# Design review: a nanobody against the ClpS core domain

The binder covers a mostly helical surface of its target, an adaptor protein ClpS core domain-containing protein. Aliphatic and aromatic side chains lie there beside a glutamate and a glutamine, with loops at the margins. All structures and outcomes here are computed, and none rests on a binding measurement.

Target sequence: MTVKVANKVETSSTVFQPKKYNVVFHNDNKTTMEFVMQLLVYIYDYDASSAYNTMMEVHERGAKIVGSYTKEIAESKQSKSVQLAINNGYPDFKVTVEES

Starting nanobody: ELQLVESGGGLVQAGGSLTVSCAASGRSISDVNMAWSRQAPGKERELVAGITLLGSIHYADTVKGRFTISRDNAKNTLYLQMNSLKPEDTAMYYCAASYFVPGFDFENADYWGQGTQVTVSG

Numbering is sequential along each chain and follows no antibody scheme. In the starting design, the binder's CDR1 meets target D47 and A48, while CDR2 lies against target E34, M37, Q38, V41 and Y52. CDR3 covers target F35, L39, V41, Y42, L84 and N88, and the backbone of binder V101 hydrogen-bonds to target Q38.

Each candidate is made from the current lead, initially the starting design, and compared with it. Edits always refer to binder residues.

## S56→H and F100→W

Binder S56, which grazes target E34, becomes histidine, and F100, seated against target F35, Q38, L39, Y42 and L84, becomes tryptophan. Predicted binding is much weaker. No reliable pose emerges. The indole may be too large for this site, but the histidine could also be responsible.

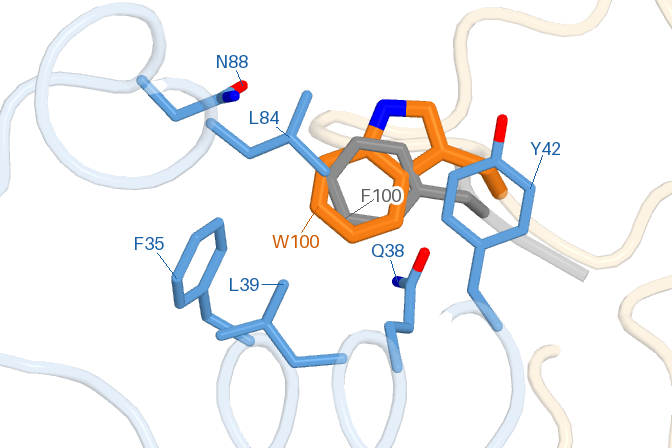
F100→W, with the old side chain in gray, the new one in orange, and target F35, Q38, L39, Y42, L84 and N88 in blue. Throughout, dashed lines are the polar contacts of just the one model drawn; a bond that most other predictions lack is treated as absent in the text.

## D31→S and T52→K

Serine replaces binder D31, which rests on target D47 and hydrogen-bonds to the A48 backbone. Lysine replaces T52, a hydrogen-bond partner of target E34. The candidate comes out behind in the prediction. The serine only brushes target V41, D47 and A48, and the lysine meets E34 without forming a salt bridge. Binder L53 and P102 also lose contacts, so a generally looser fit may be the cause.

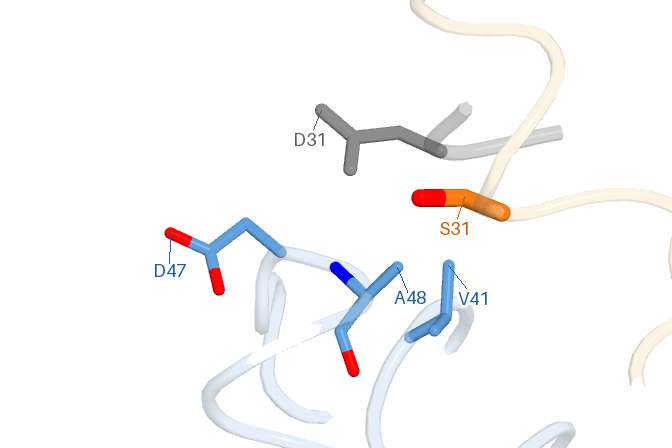
D31→S beside target V41, D47 and A48.

## Y99→F and F100→N

Binder Y99, lying against target V41 and Y42, loses its hydroxyl, while F100, among target F35, L39, Y42 and L84, becomes asparagine. The pair is predicted to be very harmful, and the binder cannot be placed with confidence. A small polar amide is probably a poor match for those hydrophobic neighbours, though neither edit is tested alone.

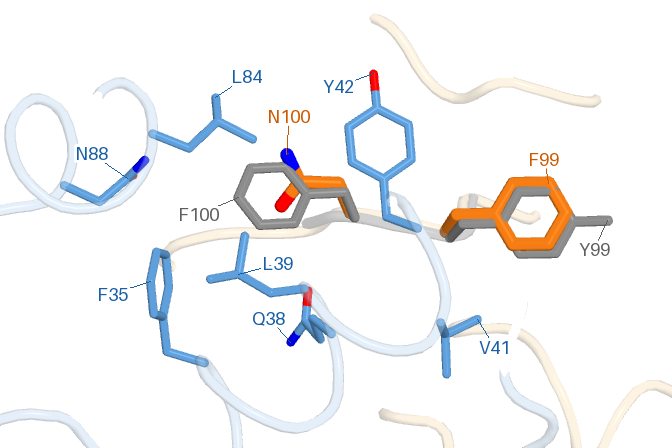
F100→N and Y99→F overlaid on the current lead's pose, near target F35, L39, V41, Y42 and L84.

## G55→I

Isoleucine takes the place of binder G55, which has only a glancing contact with target E34. The predicted effect is negative. The new side chain finds no lasting partner, and binder F100 loses its contact with target L39. Glycine may allow a CDR2 backbone shape that a β-branched residue resists.

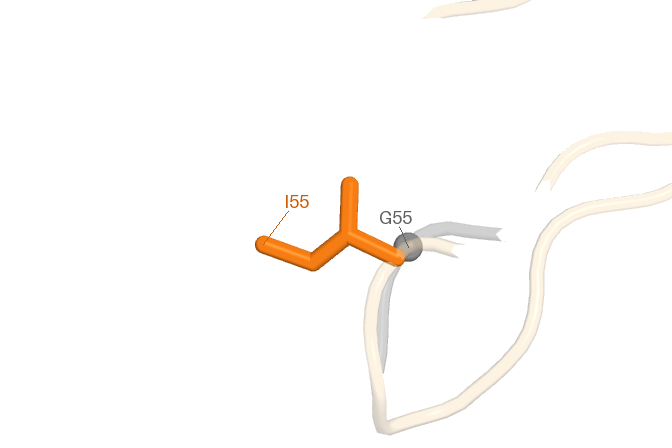
G55→I, with no target residue near enough to draw.

## N33→P

Binder N33, at the fringe of target Q38, becomes proline. This edit is predicted to boost binding greatly, and it is carried forward. The proline settles against Q38. The backbones of binder L53 and L54 gain hydrogen bonds to target E34, and L54 reaches target M33, although L53 leaves target V41. Proline's ring restricts the backbone, which plausibly helps seat the neighbouring CDR2.

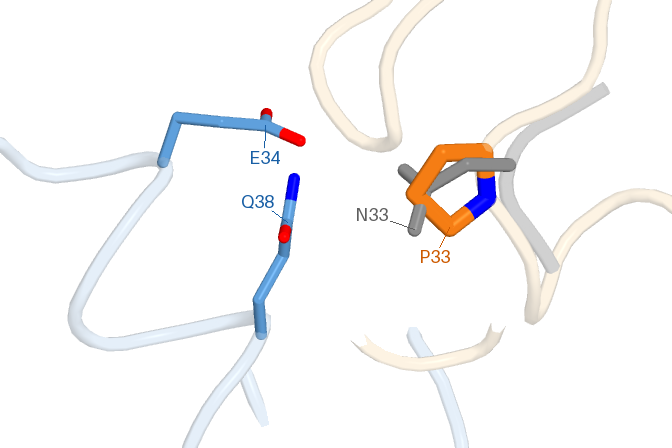
N33→P beside target E34 and Q38.

## L53→T and Y99→L

Threonine replaces binder L53, which lies across target E34, M37 and Q38, and leucine replaces Y99, next to target V41 and Y42. The candidate comes out far behind in the prediction. With no dependable pose, the cause is uncertain: it could be the smaller nonpolar surface at 53, the missing ring at 99, or both.

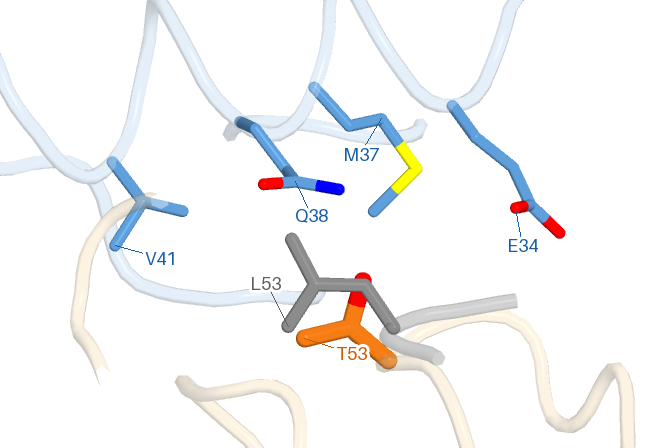
L53→T with target E34, M37, Q38 and V41.

## P33→N and G103→N

Binder P33, resting on target Q38, reverts to asparagine, and G103, which has no stable target contact, also becomes asparagine. Predicted binding is weaker. N33 only skims target E34 and Q38, and N103 finds no partner. Binder L53 regains target V41 but loses its backbone bond to E34, binder L54 leaves target M33, and binder R27 loses a hydrogen bond to the target Y46 backbone. This partly undoes the changes that came with proline, making the reversion the likelier cause.

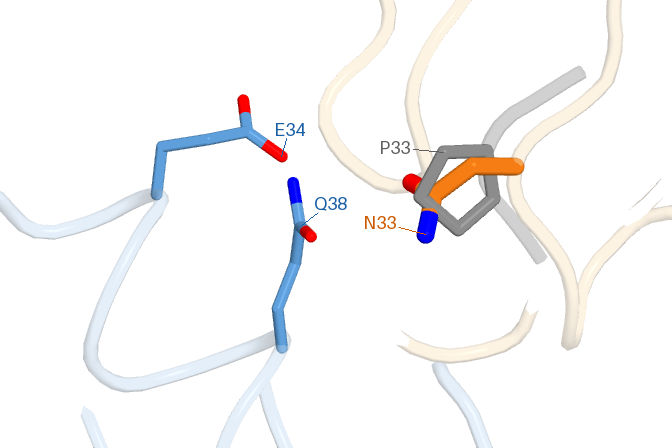
P33→N beside target E34 and Q38.

## L54→W and F100→M

Binder L54, in contact with target M33, E34, M37 and Y52, becomes tryptophan. F100, in the hydrophobic patch around target F35 and L84, becomes methionine. Together they are predicted to diminish binding sharply. No trustworthy pose results. Tryptophan may crowd its site, or flexible methionine may fill the patch less firmly.

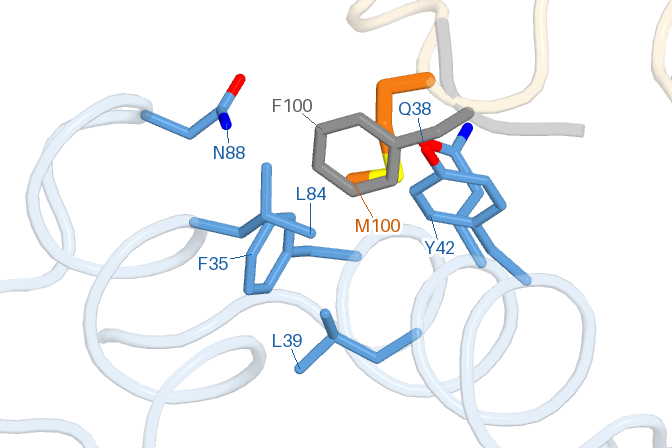
F100→M among target F35, Q38, L39, Y42 and L84.

## D31→R and P102→E

Arginine replaces binder D31, next to target D47 and A48, and glutamate replaces P102, which leans on target N88. The predicted effect is strongly negative. The arginine nevertheless forms a salt bridge with target D45 and hydrogen bonds to the D45 and Y46 backbones. The glutamate leaves N88 and hardly reaches target E34, while binder P33 loses target Q38 and several other contacts rearrange. Placing an acid near E34, or shifting the loops, may cost more than the new bonds return.

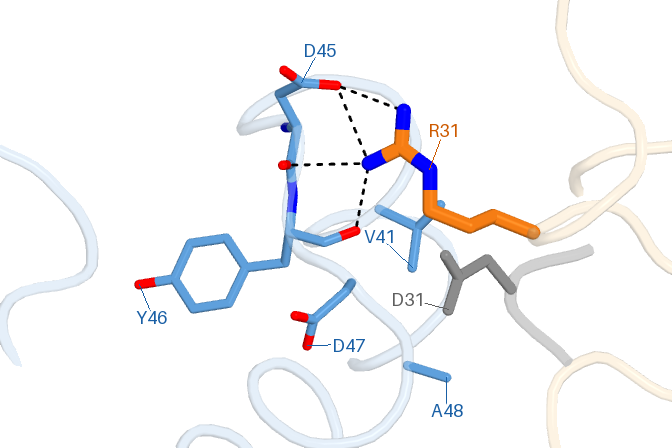
D31→R with target V41, D45, Y46, D47 and A48.

## I57→T

Binder I57, which makes no persistent contact with the target, becomes threonine. The edit is predicted to be harmless, with no clear gain, so the current lead stays. Threonine is likewise out of contact, which probably explains the tolerance. Elsewhere, binder P102 picks up target F35, and binder T52 loses its hydrogen bond to target E34.

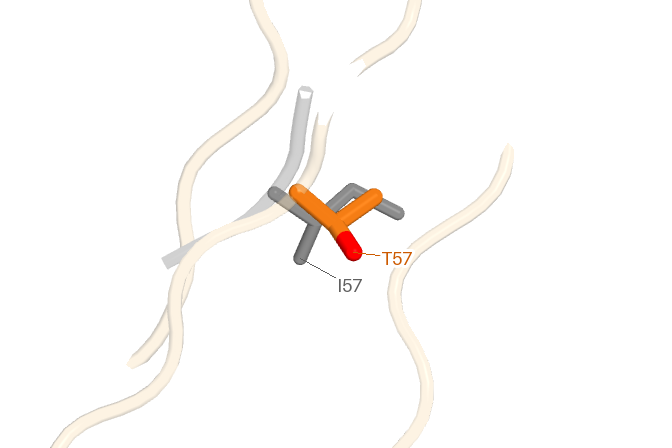
I57→T, with no target residue close enough to show.

## Y99→W and P102→L

This candidate puts tryptophan at binder Y99, against target V41 and Y42, and leucine at P102, against target N88. It falls far behind in the prediction. The tryptophan keeps only Y42, and the leucine merely grazes target N88 and Y90. Binder R27 and P33 lose their contacts with target Y46 and Q38, suggesting that added bulk in CDR3 disturbs the seating of CDR1.

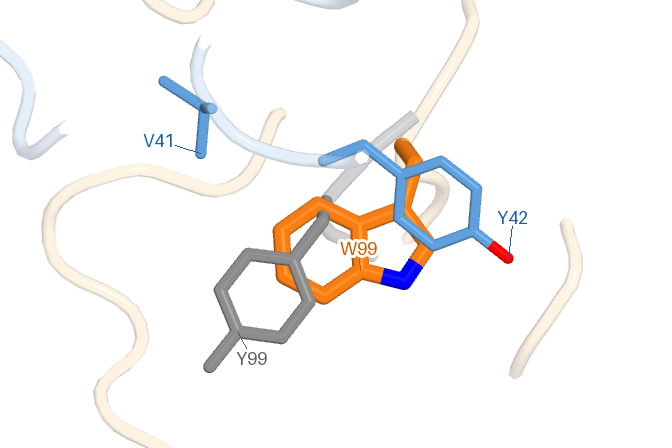
Y99→W beside target V41 and Y42.

## Y99→H and F100→I

Binder Y99, on target V41 and Y42, becomes histidine, and F100, on target F35, Q38, L39, Y42 and L84, becomes isoleucine. Predicted binding is stronger, and both edits pass into the current lead. Histidine retains Y42, and isoleucine keeps all of phenylalanine's partners. Binder R27 loses its bond to target Y46, and binder P102 eases off target N88, so the contacts do not explain the gain. The more compact pair may fit with less strain, but neither edit can be credited alone.

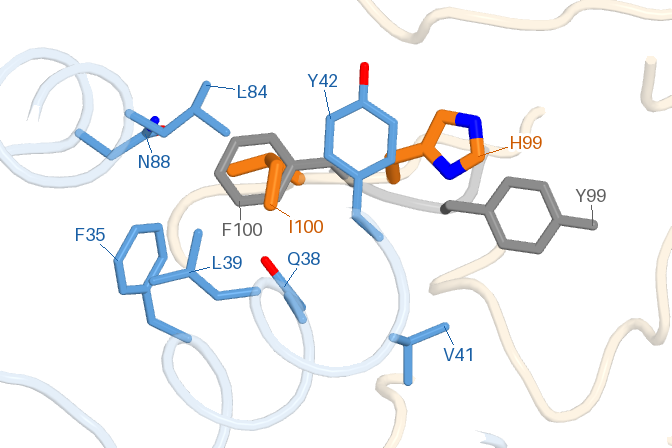
F100→I and Y99→H with target F35, Q38, L39, V41, Y42 and L84.

## D31→R and P33→E

Binder D31, hydrogen-bonded to the target A48 backbone, becomes arginine, and P33, against target Q38, becomes glutamate. The combination is predicted to be severely harmful and yields no convincing pose. Glutamate removes proline's restraint and brings negative charge near target E34, either of which could hurt. The arginine may contribute too.

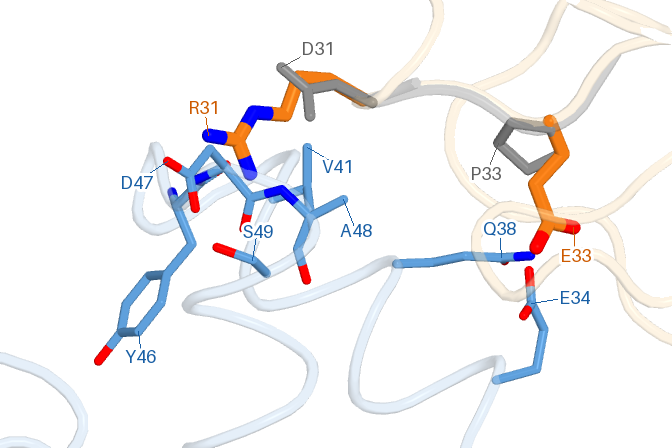
D31→R and P33→E overlaid on the current lead's pose, near target E34, Q38, D47 and A48.

## L53→K and H99→M

Lysine replaces binder L53, which spans target E34, M37 and Q38, and methionine replaces H99, beside target Y42. Predicted binding is far weaker, and the binder's placement is unresolved. Although E34 is acidic, a charge may be unwelcome over nonpolar M37. Losing the ring next to Y42 is another possible cause.

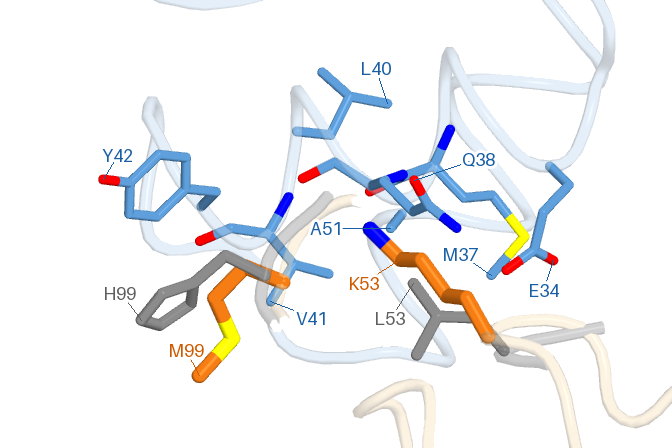
L53→K and H99→M overlaid on the current lead's pose, near target E34, M37, Q38 and Y42.

## L54→M

Binder L54, which touches target M33, E34, M37 and Y52, becomes methionine. Predicted binding is essentially unchanged, and the edit is not kept. Methionine gives up Y52 but holds the other contacts and the backbone bond to E34. A hydrophobic side chain of similar size appears to serve about as well.

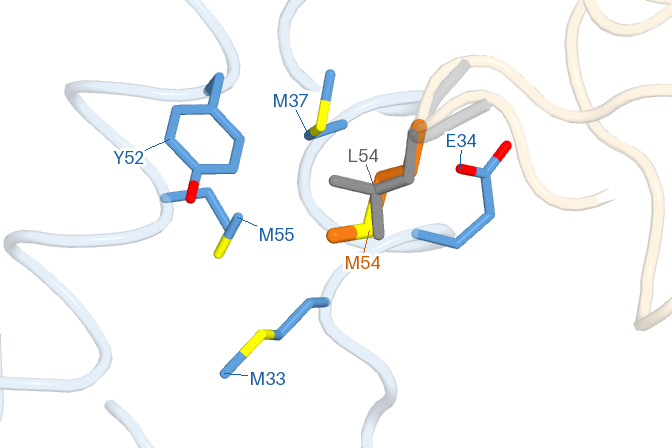
L54→M among target M33, E34, M37, Y52 and M55.

## S28→A and L54→M

Binder S28, with no regular target partner, becomes alanine, while methionine again replaces L54 on target M33, E34, M37 and Y52. The candidate comes out about level in the prediction, leaving the current lead in place. Alanine stays out of contact, and methionine behaves as before. Binder T52 loses its hydrogen bond to target E34, which suggests that this bond matters little.

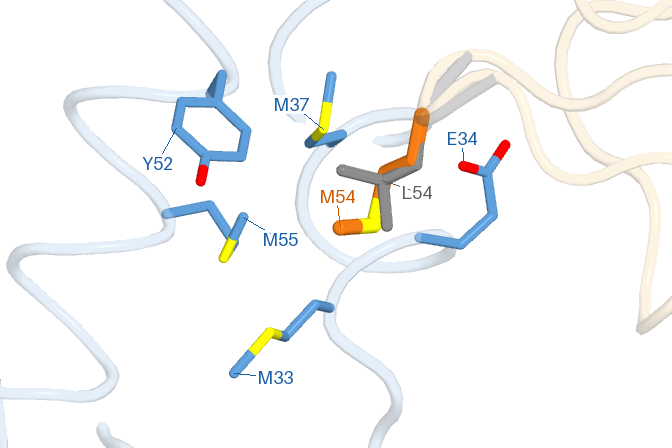
L54→M with target M33, E34, M37, Y52 and M55.

## I57→T and P102→V

Threonine replaces binder I57, which does not engage the target, and valine replaces P102, now only just in reach of target N88. The pair is predicted to be helpful, and both edits are carried forward. Valine rests against target F35 and N88, while threonine remains out of contact and binder T52 loses its bond to target E34. Since I57→T alone was neutral in an earlier lead, the gain probably comes from valine extending the hydrophobic contact.

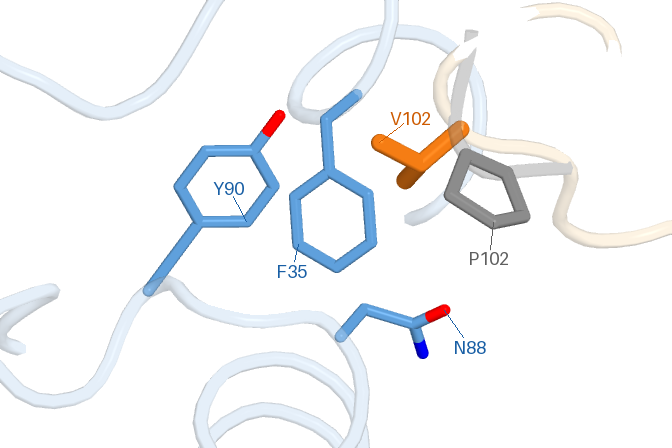
P102→V beside target F35, N88 and Y90.

## P33→L and L54→V

Binder P33, on target Q38, becomes leucine, and L54, across target M33, E34, M37 and Y52, becomes valine. These edits are predicted to diminish binding greatly. Leucine still meets Q38, but valine keeps only M37. Both CDR2 backbone bonds to E34 disappear, as does the bond from binder D31 to target A48. Valine's shorter reach, the loss of proline's rigidity, or both may unseat the loops.

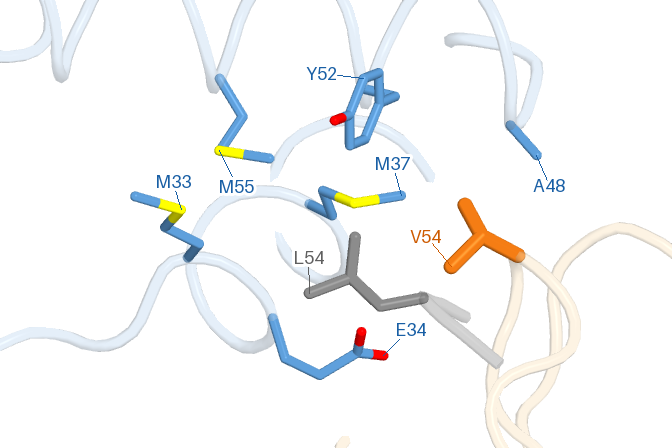
L54→V with target M33, E34, M37, A48 and Y52.

## N33→P, I57→T, Y99→H, F100→I and P102→V together

The best design overall carries these five edits. Its predicted binding is far stronger than that of the starting design, and its interface is modelled with confidence.

Final sequence: ELQLVESGGGLVQAGGSLTVSCAASGRSISDVPMAWSRQAPGKERELVAGITLLGSTHYADTVKGRFTISRDNAKNTLYLQMNSLKPEDTAMYYCAASHIVVGFDFENADYWGQGTQVTVSG

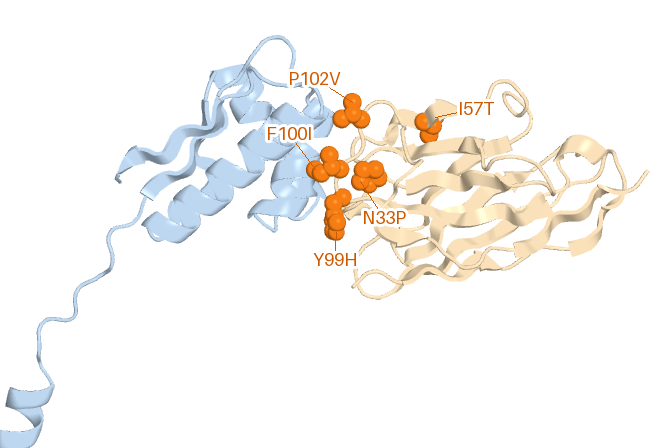
The whole final complex, with the target in pale blue, the binder in pale orange and the side chains that differ from the start as orange spheres.

## What this target wants from a binder

The predictions favor a binder that meets target E34 and Q38 with backbone hydrogen bonds, from binder L53 and L54 to E34 and from binder V101 to Q38. Proline at binder position 33 gives the clearest single predicted gain, apparently by supporting this arrangement. Around target M33 and M37, the favored side chains are medium-sized and nonpolar: leucine at binder 53, and leucine or methionine at 54. Binder D31, bonded to the target A48 backbone, and binder G55 are best retained. Binder positions 28 and 57 look tolerant, and the hydrogen bond from binder T52 seems dispensable.

In CDR3, the predictions favor compact side chains: histidine at 99 against target Y42, together with isoleucine at 100 among target F35, Y42 and L84, and valine at 102 against target F35 and N88.

They disfavor candidates with tryptophan at binder 54, 99 or 100, polar or charged replacements at 33, 53 or 100, arginine at 31, valine at 54, or glutamate or leucine at 102. Those warnings all come from paired edits, so each is provisional for the individual residue. Even a new salt bridge at the rim brings no net predicted benefit when the central contacts are disturbed.